The target is a CUE domain-containing protein from the Polyporales, an order of fungi, and the sequence used here may cover just one of its domains.

Target sequence: MASIYPPSQDLQSIASLFPHVDVDLIAAIVRHELPGAEIYKLDSRRILESTWNIVEVSMEDSTVSLRATPFAIETYPTLDSLLVPLNAYFSVLCVEGLSHGQSALLPCHFFRYSSHLVKIAAQYEWKAVLAYHLASFARRSKEMRKGDYAGWGRVDMDLMEEFLVPNQKKRLYGTVFSSSSVHQSWELIYP

Starting design, a 64-residue minibinder: STERILRFFEEGEEAFQERAEEAEERAASSSSSSSSSEEEEEEAAREAISKMLEFFEKFQDLVS

The site is a mostly helical surface. It offers nonpolar target residues such as L17, F18, L83, V84, V95, L98, A104, P107, F111 and V118, along with polar ones including N87, R112, S115 and K119. The binder lays two helices across it. All structures here are predictions, and every effect on binding is inferred from their interface scores rather than measured.

Each variant is built from, and compared with, the best design so far, called the reference. Mutations always refer to binder positions.

## Positions 3 and 45

What does E3→M/A45→H do? Predicted binding is about the same. Neither glutamate nor methionine at position 3, in the first helix, keeps a steady hold on the target. In the second helix, histidine only grazes target L98, as alanine does. The starting design remains the reference.

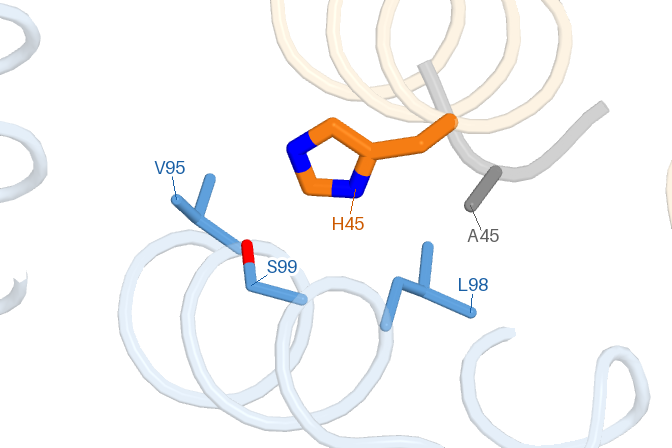
A45→H beside target V95, L98 and S99, with the old side chain gray, the new one orange and target residues blue. Throughout, dashed lines are the polar contacts of just the one model drawn; some don't hold up in repeat predictions, and the text doesn't count them.

## Aspartate at 3

How does the design respond to E3→D? The score puts it level with the reference, which stays. The mutation shortens the side chain while keeping its charge, and neither acid has a lasting target contact, so there seems little to gain or lose.

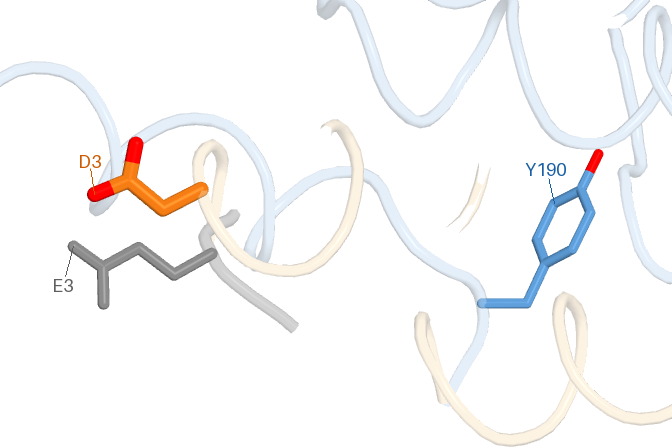
E3→D with target Y190.

## Isoleucine at 40

What comes of E40→I? This variant is predicted to bind more tightly and becomes the reference. Position 40, in the second helix, has no steady target contact before or after. Elsewhere, binder M52 gains target S91 and binder F56 gains target F18, while binder F9 loses target N87. Removing one charge from a run of glutamates might alter how the helix sits, but no direct contact explains the gain.

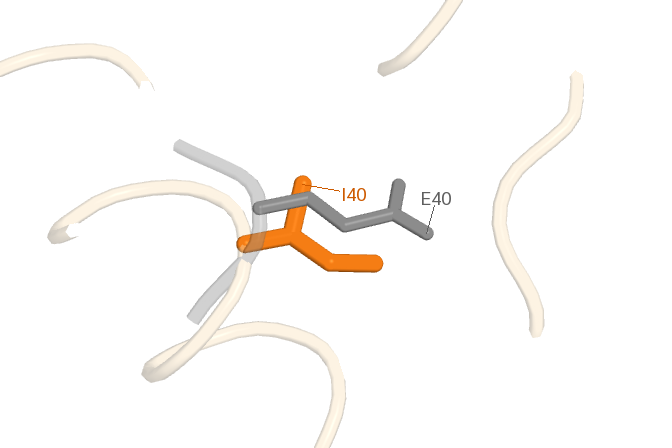
E40→I, with no target residue near enough to be drawn.

## Positions 45 and 49

How does A45→L/I49→V fare? Predicted binding is much weaker, and the pair is dropped. Leucine presses against target L98, which alanine only brushes. At 49, isoleucine reaches target V95, L98 and S99, but the shorter valine keeps only V95. Binder L53 and F56 also lose target L17 and F18, respectively. The second helix may be less well seated, though this variant cannot apportion the blame.

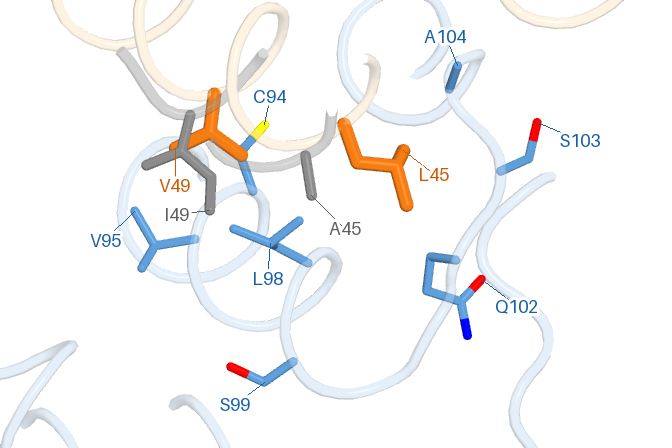
A45→L/I49→V near target V95, L98, S99 and A104.

## Leucine at 45

And A45→L by itself? It is inferior by the score, though less so than the pair, and is not kept. Leucine again makes fuller contact with target L98, but binder I49, F56 and V63 lose target S99, F18 and V84, respectively. A nonpolar partner suits L98 chemically, yet this one may nudge the rest of the helix out of place.

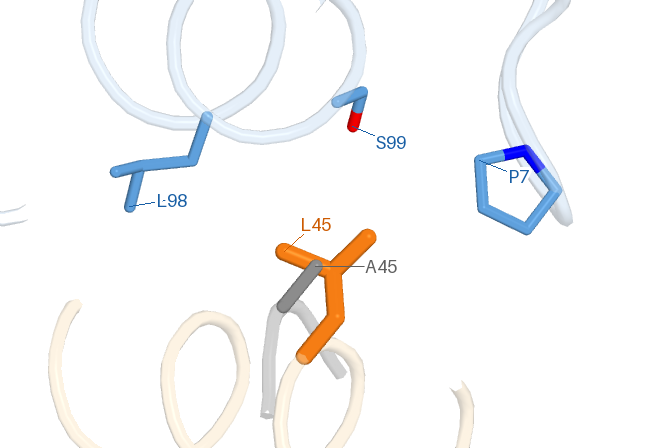
A45→L with target P7, L98 and S99.

## Positions 42 and 45

What happens with E42→R/A45→L? The variant is predicted to bind far more weakly, so the reference stands. Binder E42 skims target I4, whereas arginine finds no steady partner. Leucine meets target L98 and A104, with the same three losses along the helix as before. The charge reversal appears to add to leucine's cost, for reasons the contacts leave unclear.

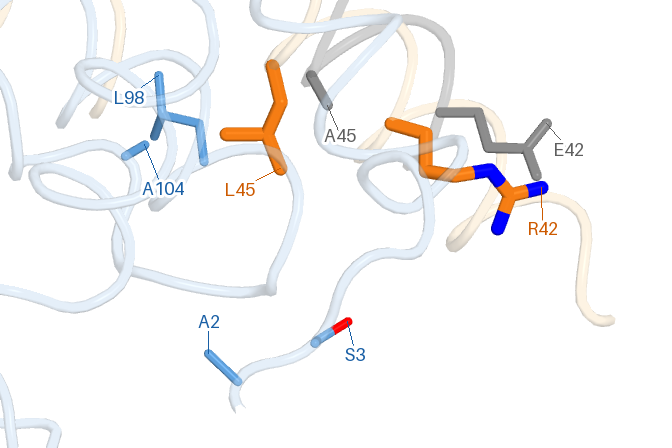
E42→R/A45→L with target A2, S3, L98 and A104.

## Positions 17 and 45

Where does Q17→L/A45→L leave the design? It is far inferior by the score and is set aside. Binder Q17, in the first helix, hydrogen-bonds to target R112. Leucine has no polar group for that job and only grazes target L105 and C108. Binder L45 again leans on target L98, so the lost bond plausibly compounds an already costly mutation.

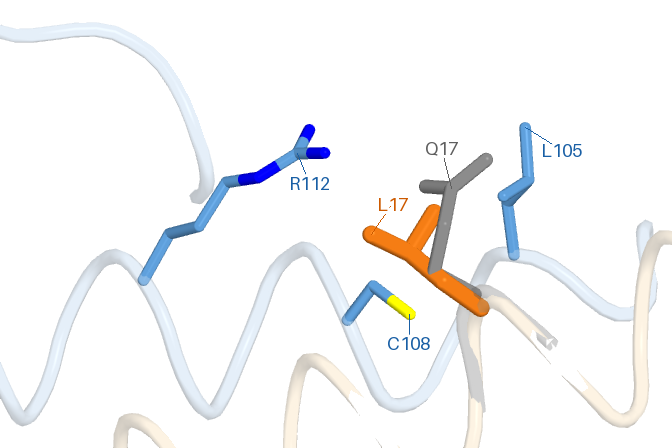
Q17→L with target L105, C108 and R112.

## Positions 15 and 49

What is the effect of A15→E/I49→V? Predicted binding is stronger, and both mutations join E40→I in the reference. Position 15, in the first helix, has no steady target contact as either residue. Valine at 49 gives up target S99 but holds V95 and L98. Meanwhile binder F16 gains target A104, binder M52 gains target P107, and binder L53 gains target V95.

The helices may settle more closely onto the nonpolar surface. Neither mutation can be credited alone, and valine's poor showing alongside A45→L suggests that its effect depends on context.

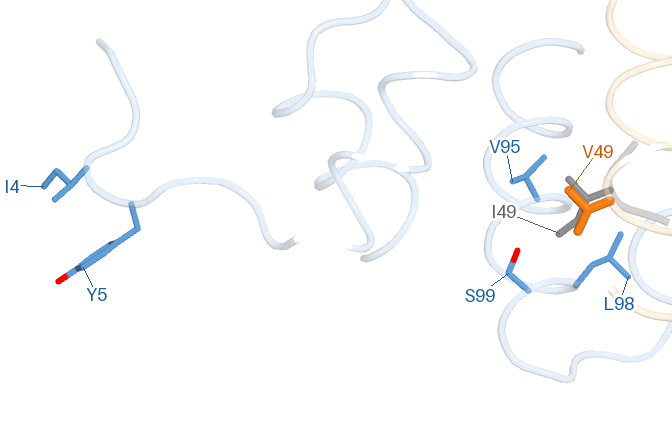
I49→V near target V95, L98 and S99.

## Leucine at 16

How does F16→L compare? Predicted binding is far weaker, and phenylalanine stays. Its ring spans target A104, P107 and F111 from the first helix, whereas leucine reaches only the last two. Binder L53 also loses target L17 and V95. This patch seems to need the breadth of an aromatic ring as well as nonpolar character.

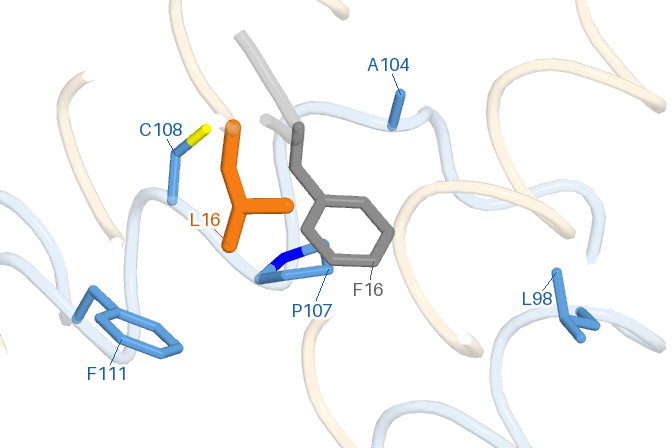
F16→L among target A104, P107, C108 and F111.

## Positions 42 and 45 on the current reference

What does E42→R/A45→L do with E15 and V49 in the binder? Again the variant is much inferior by the score, and it is discarded. Position 42 has no steady target contact with either charge. Leucine now reaches target L98, Q102 and A104, but binder F16 loses A104 and binder A48 loses L98. The larger side chain may be displacing more useful contacts.

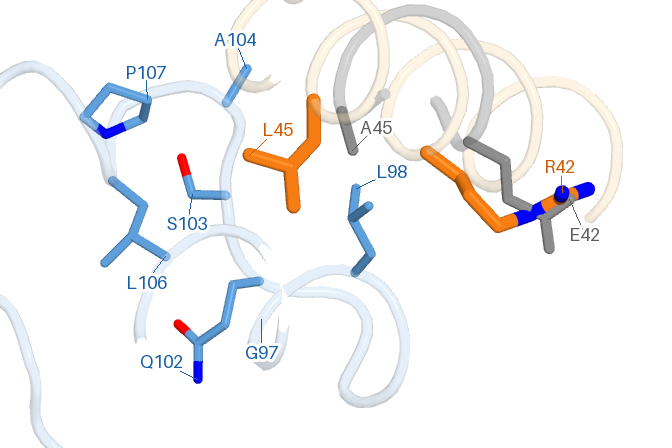
E42→R/A45→L near target L98, Q102 and A104, with the old binder laid onto the new pose.

## Serine at 48

What follows from A48→S? The design is predicted to bind more weakly, so alanine is retained. From the second helix, its methyl group rests against target L98, which serine hardly reaches. Binder F16 and M52 also lose target A104 and P107. A hydroxyl is probably a poor match for a leucine neighbor that offers no hydrogen bond.

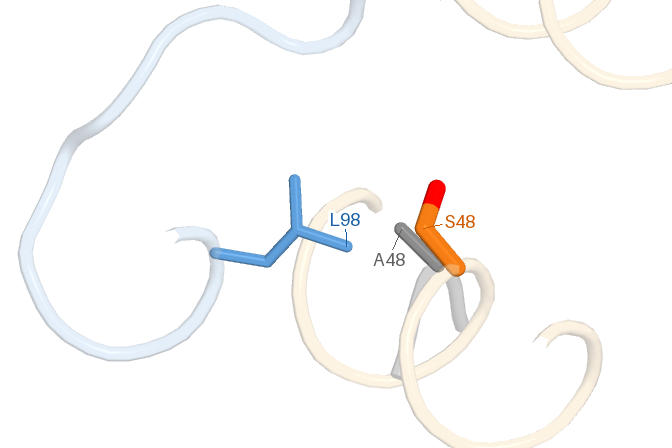
A48→S beside target L98.

## Positions 16 and 56

What about F16→L/F56→S? It is inferior by the score and is not adopted. Leucine at 16 again misses target A104. In the second helix, binder F56 covers target F18, A88 and S91, while the small, polar serine only skims N87, A88 and S91.

Despite losing two rings, this variant falls less than F16→L alone. A new salt bridge between binder E10 and target K119 might compensate in part, but the specific contribution of F56 remains uncertain.

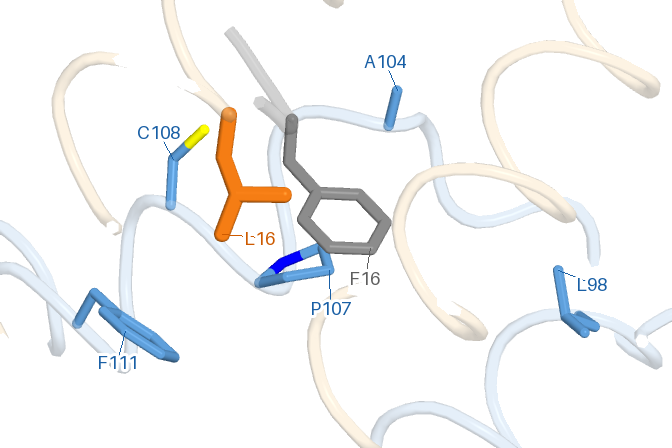
F16→L with target A104, P107 and F111.

## Alanine at 12

How does G12→A turn out? Predicted binding is weaker, and glycine remains. Alanine turns a glancing contact with target F111 into a firm one, and it generally favors a helix. However, binder F16, A48 and M52 lose target A104, L98 and P107, respectively. Even one methyl group here may hold the first helix away from its preferred position.

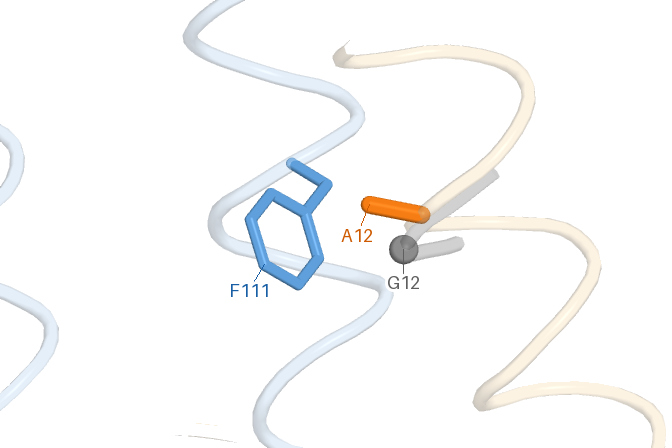
G12→A next to target F111.

## Glutamine at 9

What does F9→Q bring? The score is essentially unchanged, and the reference keeps F9. Phenylalanine contacts target L83, F111, S114, S115 and V118. Glutamine retains the middle three, and binder I5 picks up L83. That substitute contact, and the fit of an amide beside two serines, may explain why the ring is dispensable here.

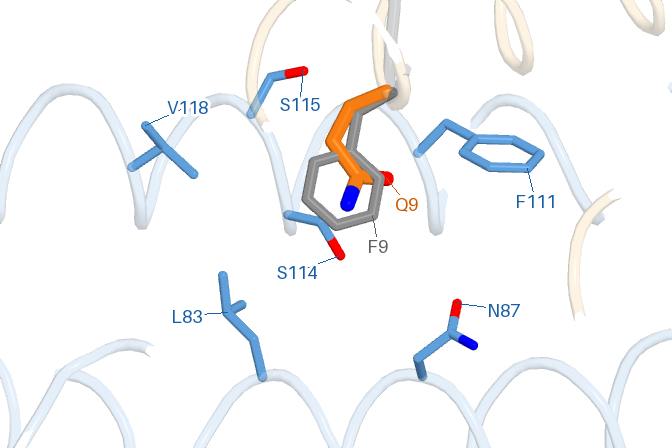
F9→Q among target L83, F111, S114, S115 and V118.

## Tyrosine at 55

Does F55→Y make a difference? Predicted binding holds about steady, and the mutation is not carried forward. Both rings lie against target F111 from the second helix. Tyrosine preserves that aromatic contact, and its hydroxyl adds no evident interaction.

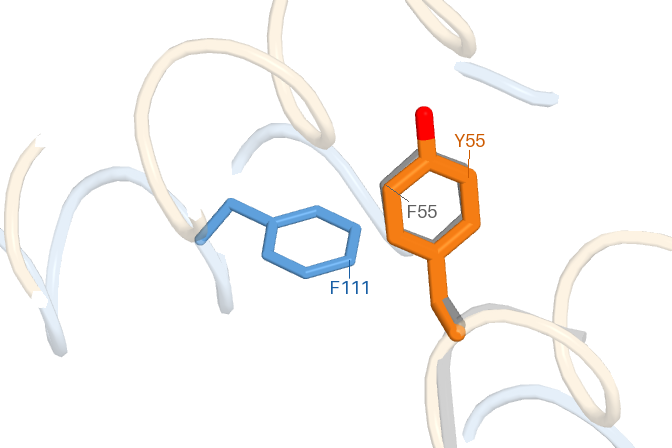
F55→Y beside target F111.

## Leucine at 17

What does Q17→L do on its own? The variant is predicted to bind more weakly, so glutamine stays. The hydrogen bond to target R112 gives way to a nonpolar contact with target C108, and binder F16, A48 and M52 lose their holds on target A104, L98 and P107. Both variants with this mutation point to the value of a polar partner for R112.

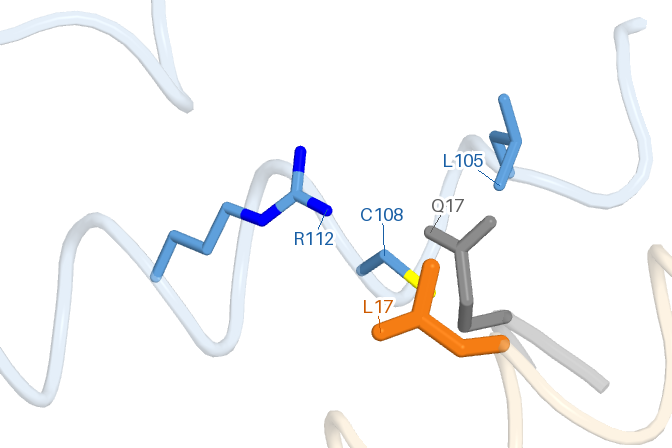
Q17→L near target L105, C108 and R112.

## Positions 48 and 61

How does A48→S/D61→E perform? It is inferior by the score, leaving the reference unchanged. Serine again loosens the contact with target L98, while neither acid at 61, near the binder's end, engages the target steadily. The contacts and outcome mirror A48→S alone, making serine the likely cause.

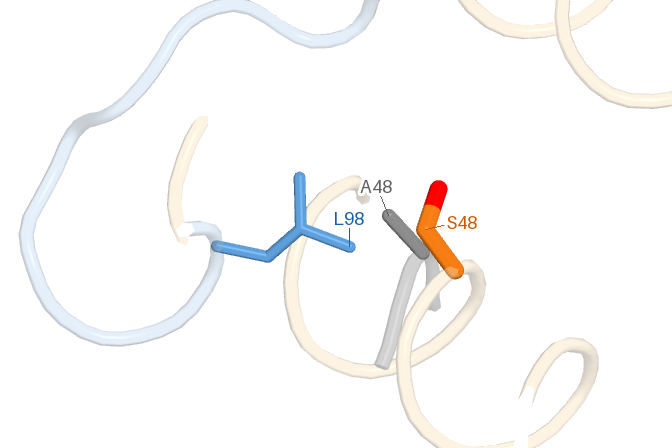
A48→S with target L98.

## Aspartate at 10

What results from E10→D? Predicted binding is weaker, and glutamate is kept. Binder E10 only brushes target S115, while the shorter aspartate hydrogen-bonds to it. Yet binder F16, A48 and F56 lose target A104, L98 and F18, respectively. The new bond may come at the price of a poorer fit across both helices.

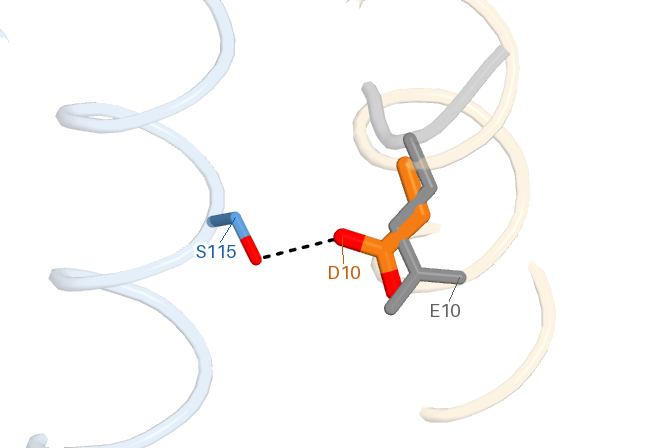
E10→D beside target S115.

## The resulting design

The best design overall carries A15→E/E40→I/I49→V. It is far superior to the start by the score, and its interface is predicted with confidence.

Final sequence: STERILRFFEEGEEEFQERAEEAEERAASSSSSSSSSEEIEEEAAREAVSKMLEFFEKFQDLVS

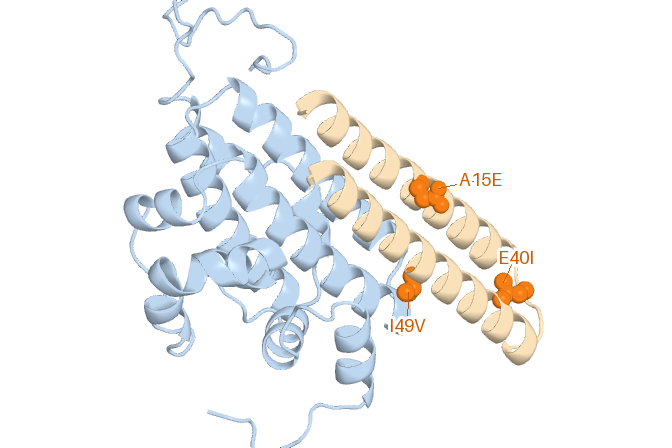
The final complex, with the target pale blue, the binder pale orange and the side chains that differ from the start as orange spheres.

## What this target wants

The predictions favor broad nonpolar coverage with a polar anchor at target R112. On the binder's first helix, that means aromatic F16 across target A104, P107 and F111, a hydrogen-bonding Q17 at R112, and glycine at 12 to leave room. Binder E13 also forms a salt bridge with R112, and binder L6 and A20 add nonpolar contacts, though these three are untested.

On the second helix, binder A48 and V49 supply compact nonpolar surfaces for target L98, with V49 also meeting target V95. Binder M52, L53, F55, F56, F59 and V63 extend the coverage from target F111 to L17, F18 and V84. Tyrosine is tolerated at binder position 55, as is glutamine at 9. The favored design also has E15 and I40, neither in steady contact with the target.

The predictions argue against leucine at binder positions 16, 17 or 45, serine at 48, alanine at 12 and aspartate at 10. Several of these add a local contact while others disappear elsewhere, so a new contact is best judged by what happens to the whole interface.